Designing an antibody Fv against a DUF1269 domain-containing protein

The target, a DUF1269 domain-containing protein: MTAPVFAGPVDYAVFTFPLGASLHSGLLAVRERVSAGMIDVLDIDAVRRGDDDRGERMPLPEVLDVDHPDIQQLVAAQSFLLDDEDLTDIATELGASRYALVIVYEDRSLAPAAEAFALAGGLELFSGAMDIADLQTVVEKEDIS

The starting Fv, with its heavy chain (HC) and light chain (LC) each numbered sequentially: VH: QVQLVQSGAEVKKPGSSVKVSCKASGGSISSSAISWVRQAPGQGLEWMGWINPLLDNTNYAQKFQGRVIITADESSNTAYMELNSLKSEDTAVYYCAKDLPESEFPGSITLHYALEIWGQGTMVTVSS VL: DIVLTQTPLSLPVSLGDQASISCRSSQSRQGLLNGSVVHWYLQKPGQSPKLLIYKTSNRASGVPDRFSGSGSGTDFTLKISRVEAEDLGVYFCSQKGSSPSITFGAGTKLELK

Structure prediction before any mutation:
Amino acid sequence: MTAPVFAGPVDYAVFTFPLGASLHSGLLAVRERVSAGMIDVLDIDAVRRGDDDRGERMPLPEVLDVDHPDIQQLVAAQSFLLDDEDLTDIATELGASRYALVIVYEDRSLAPAAEAFALAGGLELFSGAMDIADLQTVVEKEDIS
Amino acid sequence: QVQLVQSGAEVKKPGSSVKVSCKASGGSISSSAISWVRQAPGQGLEWMGWINPLLDNTNYAQKFQGRVIITADESSNTAYMELNSLKSEDTAVYYCAKDLPESEFPGSITLHYALEIWGQGTMVTVSS
Amino acid sequence: DIVLTQTPLSLPVSLGDQASISCRSSQSRQGLLNGSVVHWYLQKPGQSPKLLIYKTSNRASGVPDRFSGSGSGTDFTLKISRVEAEDLGVYFCSQKGSSPSITFGAGTKLELK
């Protein structure tokens, strides 16, 4: 079966935690968004600062409850998209007692609408991101006028 | 909006140390990483080091490793840069600067390395 | 270590001119999280540097839209569509190094003819 092309923007988030932190509730929340079709997880990594100050992947079972079925599905998304330069960029921000969780994801929140518009003969003309500060400026100008 | 106010100008002798303060107002010193950058008279900008108070992590430019200590004190909302074993070539204006603020995700790491907010600068003169 | 080469080092202009400043990096970053980007600052006489452009093309808050940035790989450009008196000063580009470090270019002085 042919997988669809990316439907929305691809982005990432990097979170930092003390060693021993429980990630369970946050990861279940991520899994719920995936199940709802709102995002697709493209990669997941745990990263720590190594002895030589380079970034090192931590084996996911060391930080995740891999016995939980929804967590197993997130682990299966691991695809190693970040190279050593990326891992080291993250690691050099961390203190010795912390690690990072990286999630690379596709935003699919508009995918069902985009599919319906395509069936109606619609085409995407363009798309992009907007800075909240720029939007606030526009809203404030209209209030003044 | 966050503002950074630095301590006043100093005249120092070679071999001594200087400690420059950088106090934040209108926001927290720990809301993003703080860099120290210096500028010798008539010269360009030179990055000295960085502290991320939330992650308790500090990084120094290799040129200054062993001579510079960068700290932050959240209770006084102030960052500090101490430069030891001063030489005449350390005569410069010293700036503190904050990286762009964090994203909307608490605890996430922002990899901007773009210095959005700058202190007014502190002139340090090293002369015998 | 990264070296950023700015050209020209001095750019004499008349008010209302277009201006273009180049920044060339000695290296191209390969990672996804921190691609090859630069940041641009203006330092007016007697003042602290001010961030103009971050991540190559994004204007910082309050920066007029006559400022624009572009580039990729190792070559980056700052353009001013119509120079005003408040734009005079020294422009610096910067880039993150391989470790947590920031490298600055030597600066380009924008000055009246």
């Amino acid at each position: 079966m042919t997988a669809p092309v990316f439907a929305g923007p691809v982005d990432y988030a990097v979170f930092t935690f003390p060693l021993g932190a429980s990630l369970h509730s946050g990861l279940l929340a991520v899994r719920e968004r995936v199940s709802a079709g709102m995002i697709d997880v493209l990669d997941i990594d745990a990263v720590r600062r190594g002895d030589d100050d380079r970034g090192e992947r931590m084996p996911l079972p060391e930080v995740l409850d891999v016995d939980h079925p929804d967590i197993q599905q997130l682990v299966a998304a691991q695809s190693f998209l970040l190279d050593d330069e990326d891992l080291t960029d993250i690691a050099t921000e961390l203190g010795a007692s912390r690690y990072a969780l990286v999630i690379v994801y596709e935003d699919r929140s508009l995918a069902p609408a985009a599919e319906a518009f395509a069936l109606a003969g619609g085409l995407e003309l363009f798309s992009g991101a907007m800075d909240i500060a720029d939007l606030q400026t526009v809203v404030e100008k209209e209030d003044i006028s | 909006q966050v503002q950074l106010v630095q301590s006043g100008a100093e005249v120092k002798k070679p071999g001594s140390s200087v400690k420059v303060s950088c106090k934040a107002s209108g926001g927290s010193i720990s809301s993003s990483a703080i860099s120290w950058v210096r500028q010798a008279p008539g010269q360009g900008l030179e990055w000295m080091g960085w502290i991320n108070p939330l992650l308790d992590n500090t990084n120094y430019a290799q040129k200054f490793q062993g001579r510079v200590i960068i700290t932050a004190d959240e209770s006084s909302n102030t960052a500090y840069m101490e430069l030891n074993s001063l030489k005449s070539e350390d005569t410069a204006v010293y700036y503190c600067a904050k990286d762009l603020p964090e994203s909307e995700f608490p605890g996430s790491i922002t990899l901007h390395y773009a210095l959005e907010i700058w202190g007014q600068g502190t002139m340090v003169t090293v002369s015998s | 270590d990264i070296v950023l080469t700015q050209t020209p080092l001095s750019l004499p202009v008349s008010l209302g001119d277009q201006a273009s400043i180049s920044c060339r990096s000695s290296q191209s970053r390969q990672g996804l999280l921190n691609g090859s980007v630069v940041h641009w600052y203006l330092q007016k006489p007697g003042q602290s540097p001010k961030l103009l452009i971050y991540k190559t093309s994004n204007r910082a808050s309050g920066v007029p839209d006559r400022f624009s940035g572009s580039g990729s790989g190792t070559d980056f450009t700052l353009k001013i569509s119509r120079v005003e008196a408040e734009d005079l000063g020294v422009y610096f580009c910067s880039q993150k190094g391989s470790s947590p470090s920031i490298t600055f270019g030597a600066g380009t002085k924008l000055e009246l003819k």

All structures and outcomes here are computed predictions, and real binding may differ.

1. Carrying LC G31R and L33Y in CDR-L1, the binder is predicted to bind worse than the starting design, our first reference. In the reference, the LC G31 backbone hydrogen-bonds to target E85, while LC L33 nestles among target Y12, L82, D86 and I90 and makes a backbone bond to D86. The mutant cannot be placed reliably, so its contacts are unknown. Larger side chains may crowd this site, but either substitution could be responsible. Neither is kept.

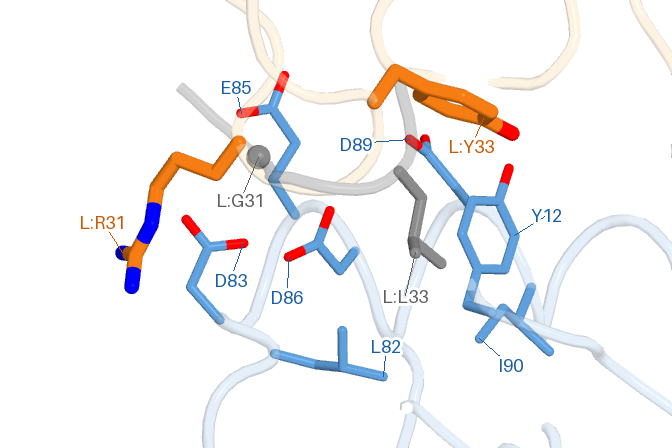
LC G31R and L33Y are laid onto the reference pose, with old side chains gray, new ones orange, and target residues, including Y12, L82, E85, D86 and I90, blue. Dashes in these pictures mark polar contacts in a single prediction; the text counts only contacts that most of the models share.

2. Predicted affinity after HC Y113H, in CDR-H3, stands above that of the reference. Both rings lie against target E93 and hydrogen-bond to it, so the direct contacts do not explain the gain. The smaller ring may let CDR-H2 settle differently: HC W50 now meets E93 as HC L55 leaves it, and HC N57 trades bonds to target R49 and the E93 backbone for one to the L94 backbone. This mutant becomes the reference.

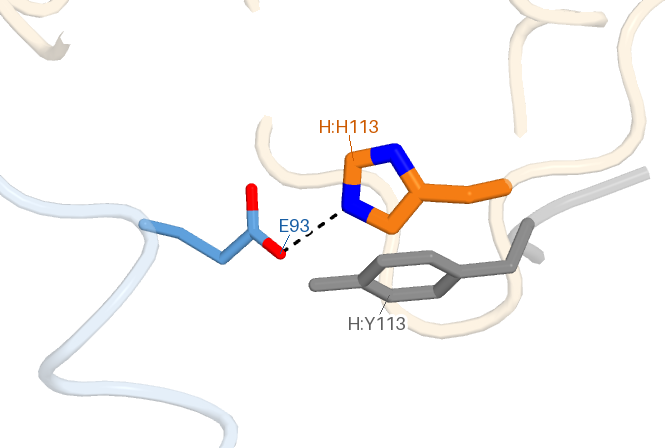
HC Y113H is shown beside target E93.

3. With LC S98T in place in CDR-L3, modelled binding is about the same as for the reference. Serine grazes target T88 and D89, and threonine, one methyl group larger, extends this faint contact to E85 and T92. Serine stays.

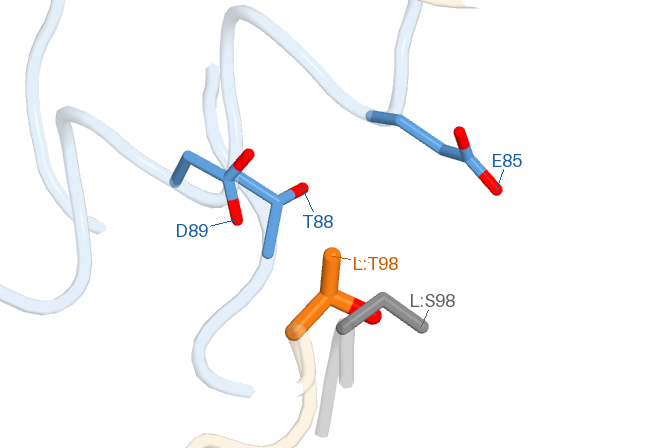
LC S98T is shown with target E85, T88 and D89.

4. Carrying LC Q30T and N34V in CDR-L1, the binder is improved in predicted binding relative to the reference. LC T30 retains the backbone bond to target E85 and adds side-chain hydrogen bonds to D83 and E85, plausibly because a short hydroxyl side chain suits these carboxylates. LC V34 still rests on target D89 but cannot make asparagine's hydrogen bond, and HC I109 loses contact with target T16. We cannot divide the credit between the substitutions, and both enter the reference.

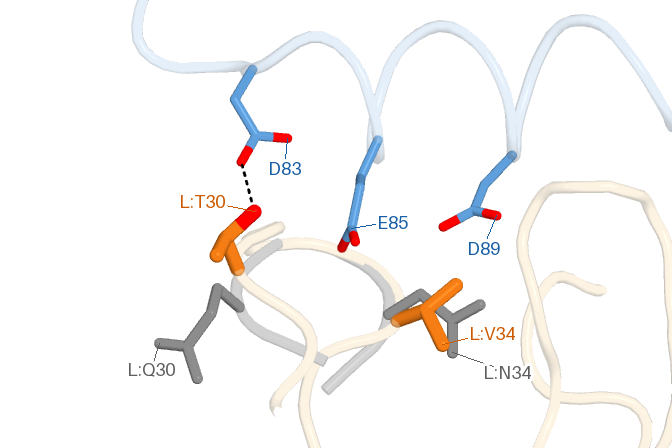
LC Q30T and N34V are shown with target D83, E85 and D89.

5. Carrying HC N57F in CDR-H2 and LC L32P in CDR-L1, the binder is expected to bind worse than the reference. Phenylalanine lies along target E93, L94 and G95 but gives up asparagine's bonds to the T92, E93 and L94 backbone. Proline, which has no amide hydrogen, loses the backbone bond to target D86 and most of leucine's contact with L81. Either loss could explain the result, and both substitutions are dropped.

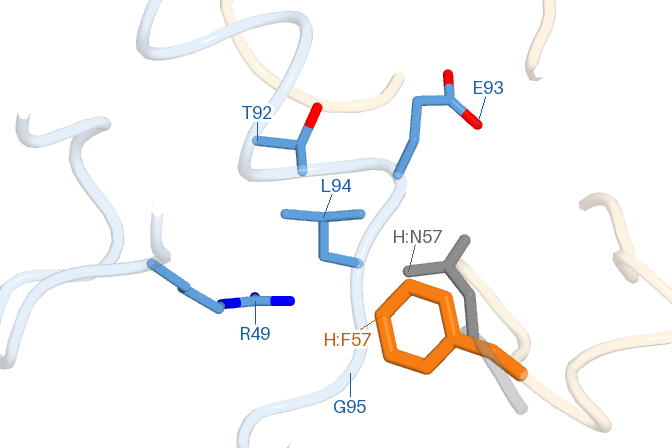
HC N57F is shown with target R49 and T92 through G95.

6. Computed affinity after LC P100L, in CDR-L3, falls below that of the reference. Proline rests on target T92, and leucine reaches D89 as well. However, CDR-H2 contacts shift, and the bonds from HC L55 to target G95 and from HC N59 to target R49 disappear. Proline's compact, rigid ring may help maintain the overall fit, and it stays.

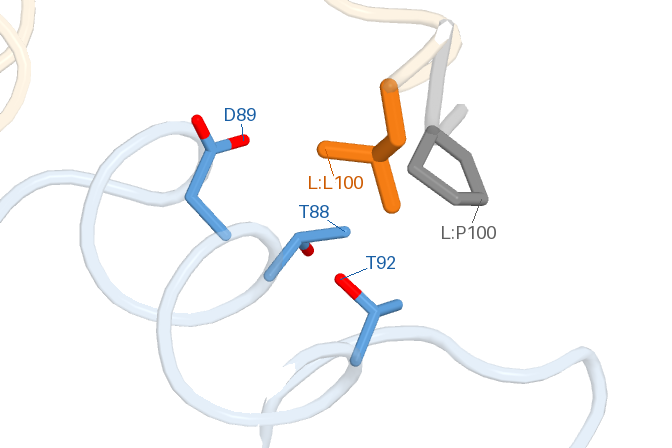
LC P100L is shown with target T88, D89 and T92.

7. With LC L32F and S98T in place, predicted binding is about the same as for the reference. LC F32 preserves the contact with target L81 and the backbone bond to D86 while also reaching L82. LC T98 leans on target E85. The added packing brings no evident benefit, and neither substitution is kept.

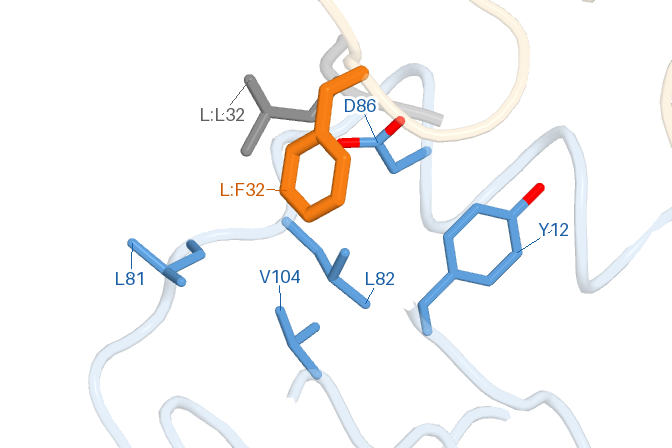
LC L32F is shown with target Y12, L81, L82, D86 and V104.

8. Carrying HC T110S in CDR-H3, the binder is unchanged in modelled binding relative to the reference. Either side chain only skims target E93. Nearby, HC F105 gains packing against target A13 and F15, and HC G107 a backbone bond to target T16, without apparent effect. Threonine stays.

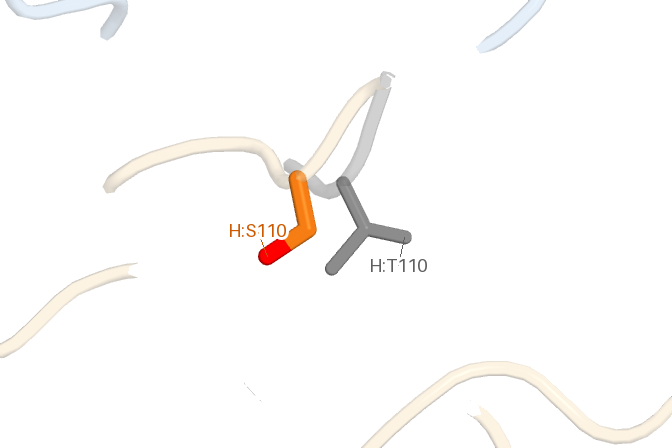
HC T110S is shown with no target residue close enough to draw.

9. Carrying HC L55Q and T58I in CDR-H2, the binder is predicted to bind better than the reference. Glutamine keeps leucine's packing against target T16 and its backbone bond to G95, while the amide adds hydrogen bonds to T16 and R98. HC position 58 has no persistent target contact before or after. The new bonds are a plausible cause, although an indirect contribution from isoleucine cannot be excluded. Both substitutions enter the reference.

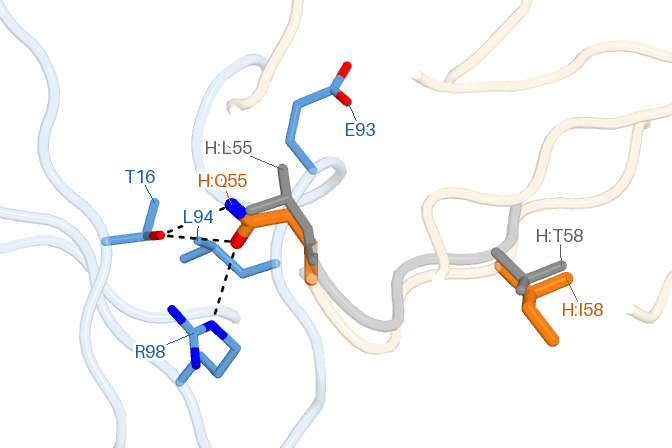
HC L55Q and T58I are shown with target T16, E93, L94 and R98.

10. Expected affinity after LC G97D and S98T, in CDR-L3, is level with that of the reference. LC position 97 only brushes target D89 as glycine or aspartate, which may be why the added negative charge is tolerated. LC T98 sits more closely against target E85 and T88 than serine does. Neither is kept.

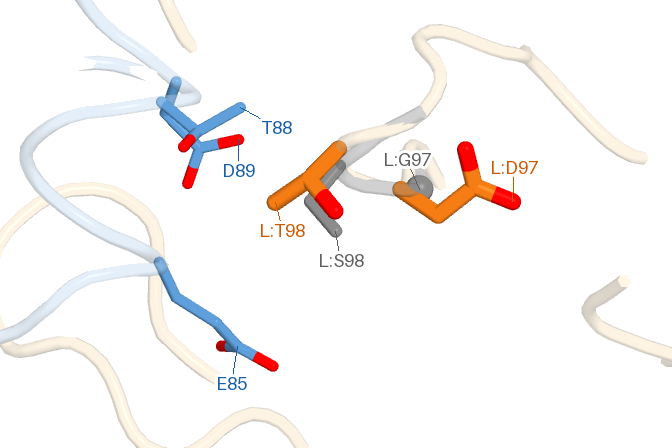
LC G97D and S98T are shown with target E85, T88 and D89.

11. With HC S32T in CDR-H1 and LC S98T in place, computed binding is much like that of the reference. HC position 32 forms no lasting target contact with either side chain. LC T98 again meets target E85, and the LC G31 backbone gains a bond to target D83. The reference stands.

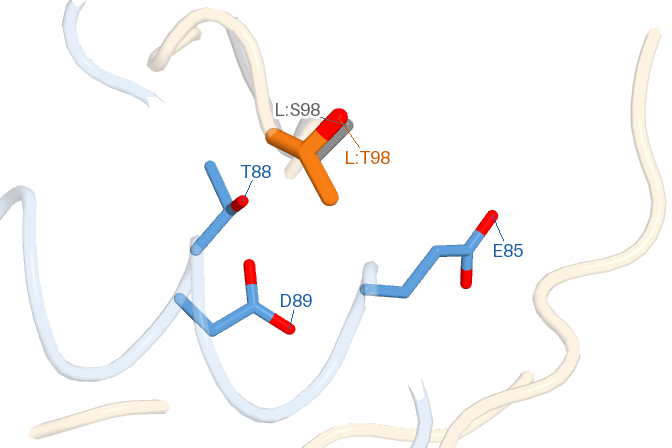
LC S98T appears beside target E85, T88 and D89.

12. Carrying HC L115F in CDR-H3 and LC S98T, the binder is essentially unchanged from the reference in predicted binding. Neither leucine nor phenylalanine at HC 115 engages the target steadily, and LC T98 makes its familiar contact with target E85. Both substitutions are set aside.

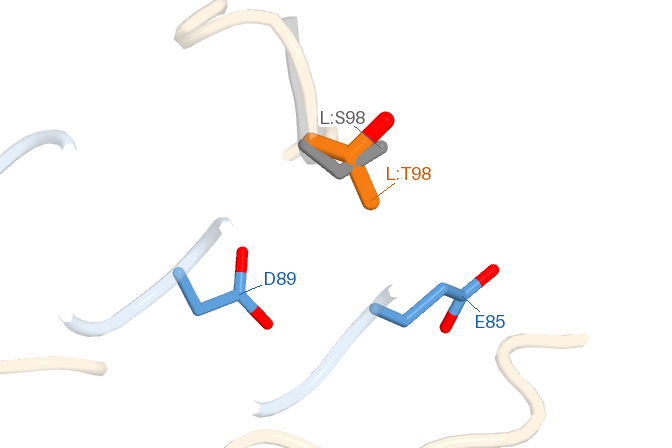
LC S98T is shown with target E85 and D89.

13. Carrying LC S98T alone, the binder is expected to bind like the current reference. Threonine turns a glancing contact with target E85 into closer packing, so this mutant shows that a closer contact need not be a useful one. Serine stays.

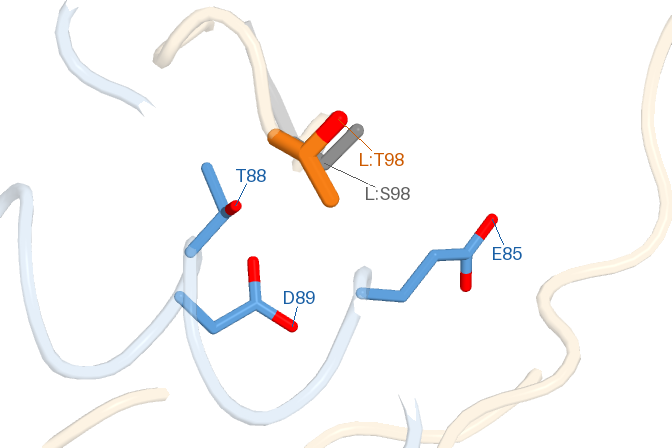
LC S98T is drawn near target E85, T88 and D89.

14. Modelled affinity after HC S103G in CDR-H3 and LC S98T stands level with that of the reference. HC position 103 has no stable target partner with or without its side chain. As in mutant 11, LC T98 meets target E85 and LC G31 bonds to target D83. Neither substitution is kept.

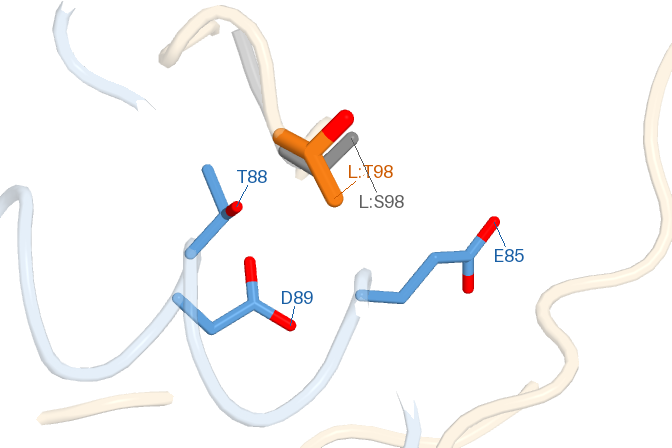
LC S98T is seen alongside target E85, T88 and D89.

15. With HC Q55G in place, predicted binding is weaker than for the reference. Glycine retains the backbone bond to target G95 but loses the packing against T16 and the hydrogen bonds to T16 and R98. New CDR-H3 contacts with target A13, V14 and F15 do not make up the difference. This single substitution suggests that the glutamine side chain itself contributes, though glycine may also loosen the loop. Glutamine stays.

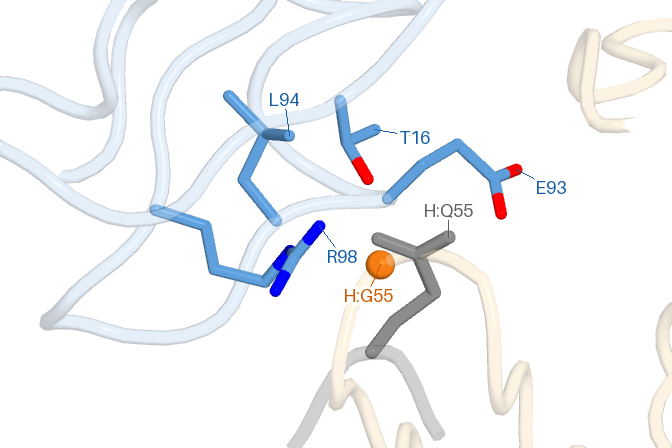
HC Q55G is shown with target T16, E93, L94 and R98.

16. Carrying HC H113P in CDR-H3 and LC R29M in CDR-L1, the binder is severely impaired in predicted binding relative to the reference. Proline loses histidine's hydrogen bond and packing with target E93. Uncharged methionine loses arginine's salt bridges to target E85 and D89 and scarcely reaches E85. LC G31 also loses its bond to E85, and LC L33 its contact with target I90. Removing partners from several acidic residues at once probably explains the large drop, but the share of each substitution is unknown. Both are discarded.

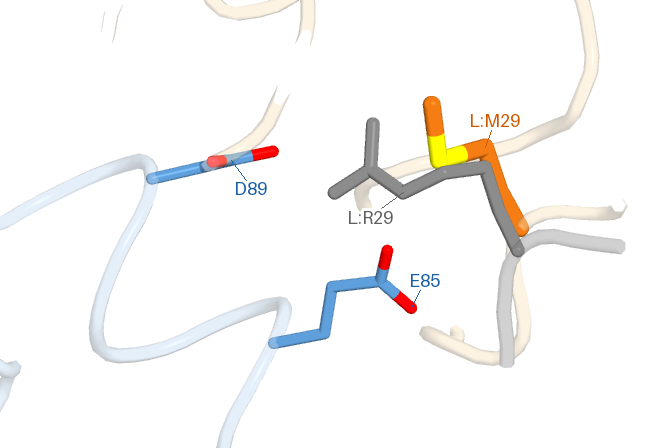
LC R29M is shown with target E85 and D89.

17. Carrying HC Q55L in CDR-H2 and HC L111F in CDR-H3, the binder is computed to bind worse than the reference. Leucine at HC 55 loses the bonds to target T16, R98 and G95, leaving only faint contact. Phenylalanine at HC 111 keeps contact with target Y12 and I90 and spreads onto V14, D89 and E93. A cost from losing glutamine would agree with mutants 9 and 15, but the larger ring is not tested alone. Neither is kept.

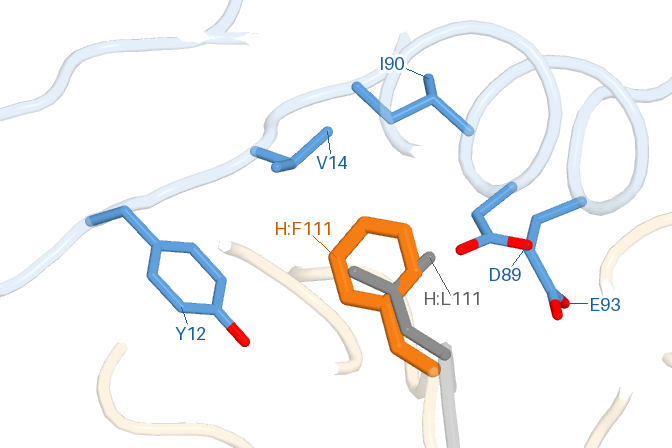
HC L111F is shown with target Y12, V14, D89, I90 and E93.

The best design is mutant 9, which carries HC L55Q, T58I and Y113H with LC Q30T and N34V and is predicted to bind far better than the start.

Its sequence: VH: QVQLVQSGAEVKKPGSSVKVSCKASGGSISSSAISWVRQAPGQGLEWMGWINPLQDNINYAQKFQGRVIITADESSNTAYMELNSLKSEDTAVYYCAKDLPESEFPGSITLHHALEIWGQGTMVTVSS VL: DIVLTQTPLSLPVSLGDQASISCRSSQSRTGLLVGSVVHWYLQKPGQSPKLLIYKTSNRASGVPDRFSGSGSGTDFTLKISRVEAEDLGVYFCSQKGSSPSITFGAGTKLELK

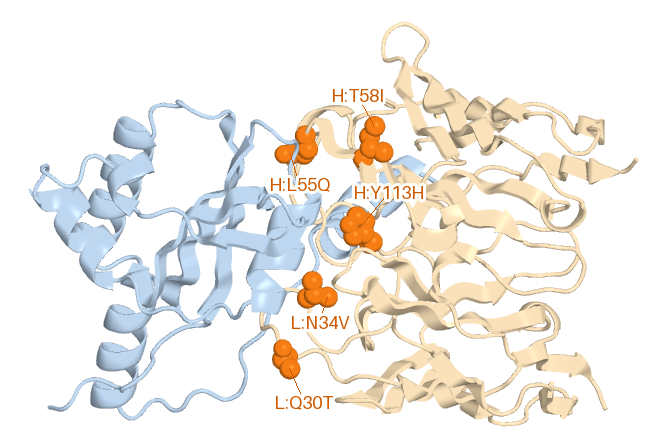
The final complex shows the target in pale blue and the binder in pale orange, with side chains that differ from the start as orange spheres.

What does this target want from a binder? The predictions favor positive charges and hydrogen-bond donors along its acidic helical face. LC R29 pairs with target E85 and D89, and LC K96 with D89. A small hydroxyl side chain at LC 30 reaches target D83 and E85, and histidine at HC 113 is preferred to tyrosine against target E93.

Hydrophobic side chains cover the neighboring surface: LC L32 on target L81, LC L33 and HC L111 on target Y12 and I90, and HC I109 on target V14. LC V34 and P100 rest on target D89 and T92, respectively. In CDR-H2, the favored design uses amides, with HC Q55 bonding to target T16 and R98, HC N57 to the target backbone at T92 and L94, and HC N59 to target R49.

The predictions argue against removing the HC 55 side chain or replacing LC P100 with leucine. With less certainty, since the substitutions come in pairs, they also disfavor extra bulk at LC 31 and 33, proline at LC 32 or HC 113, and loss of the HC 57 amide or LC 29 charge. Added packing at LC 98 offers no predicted gain.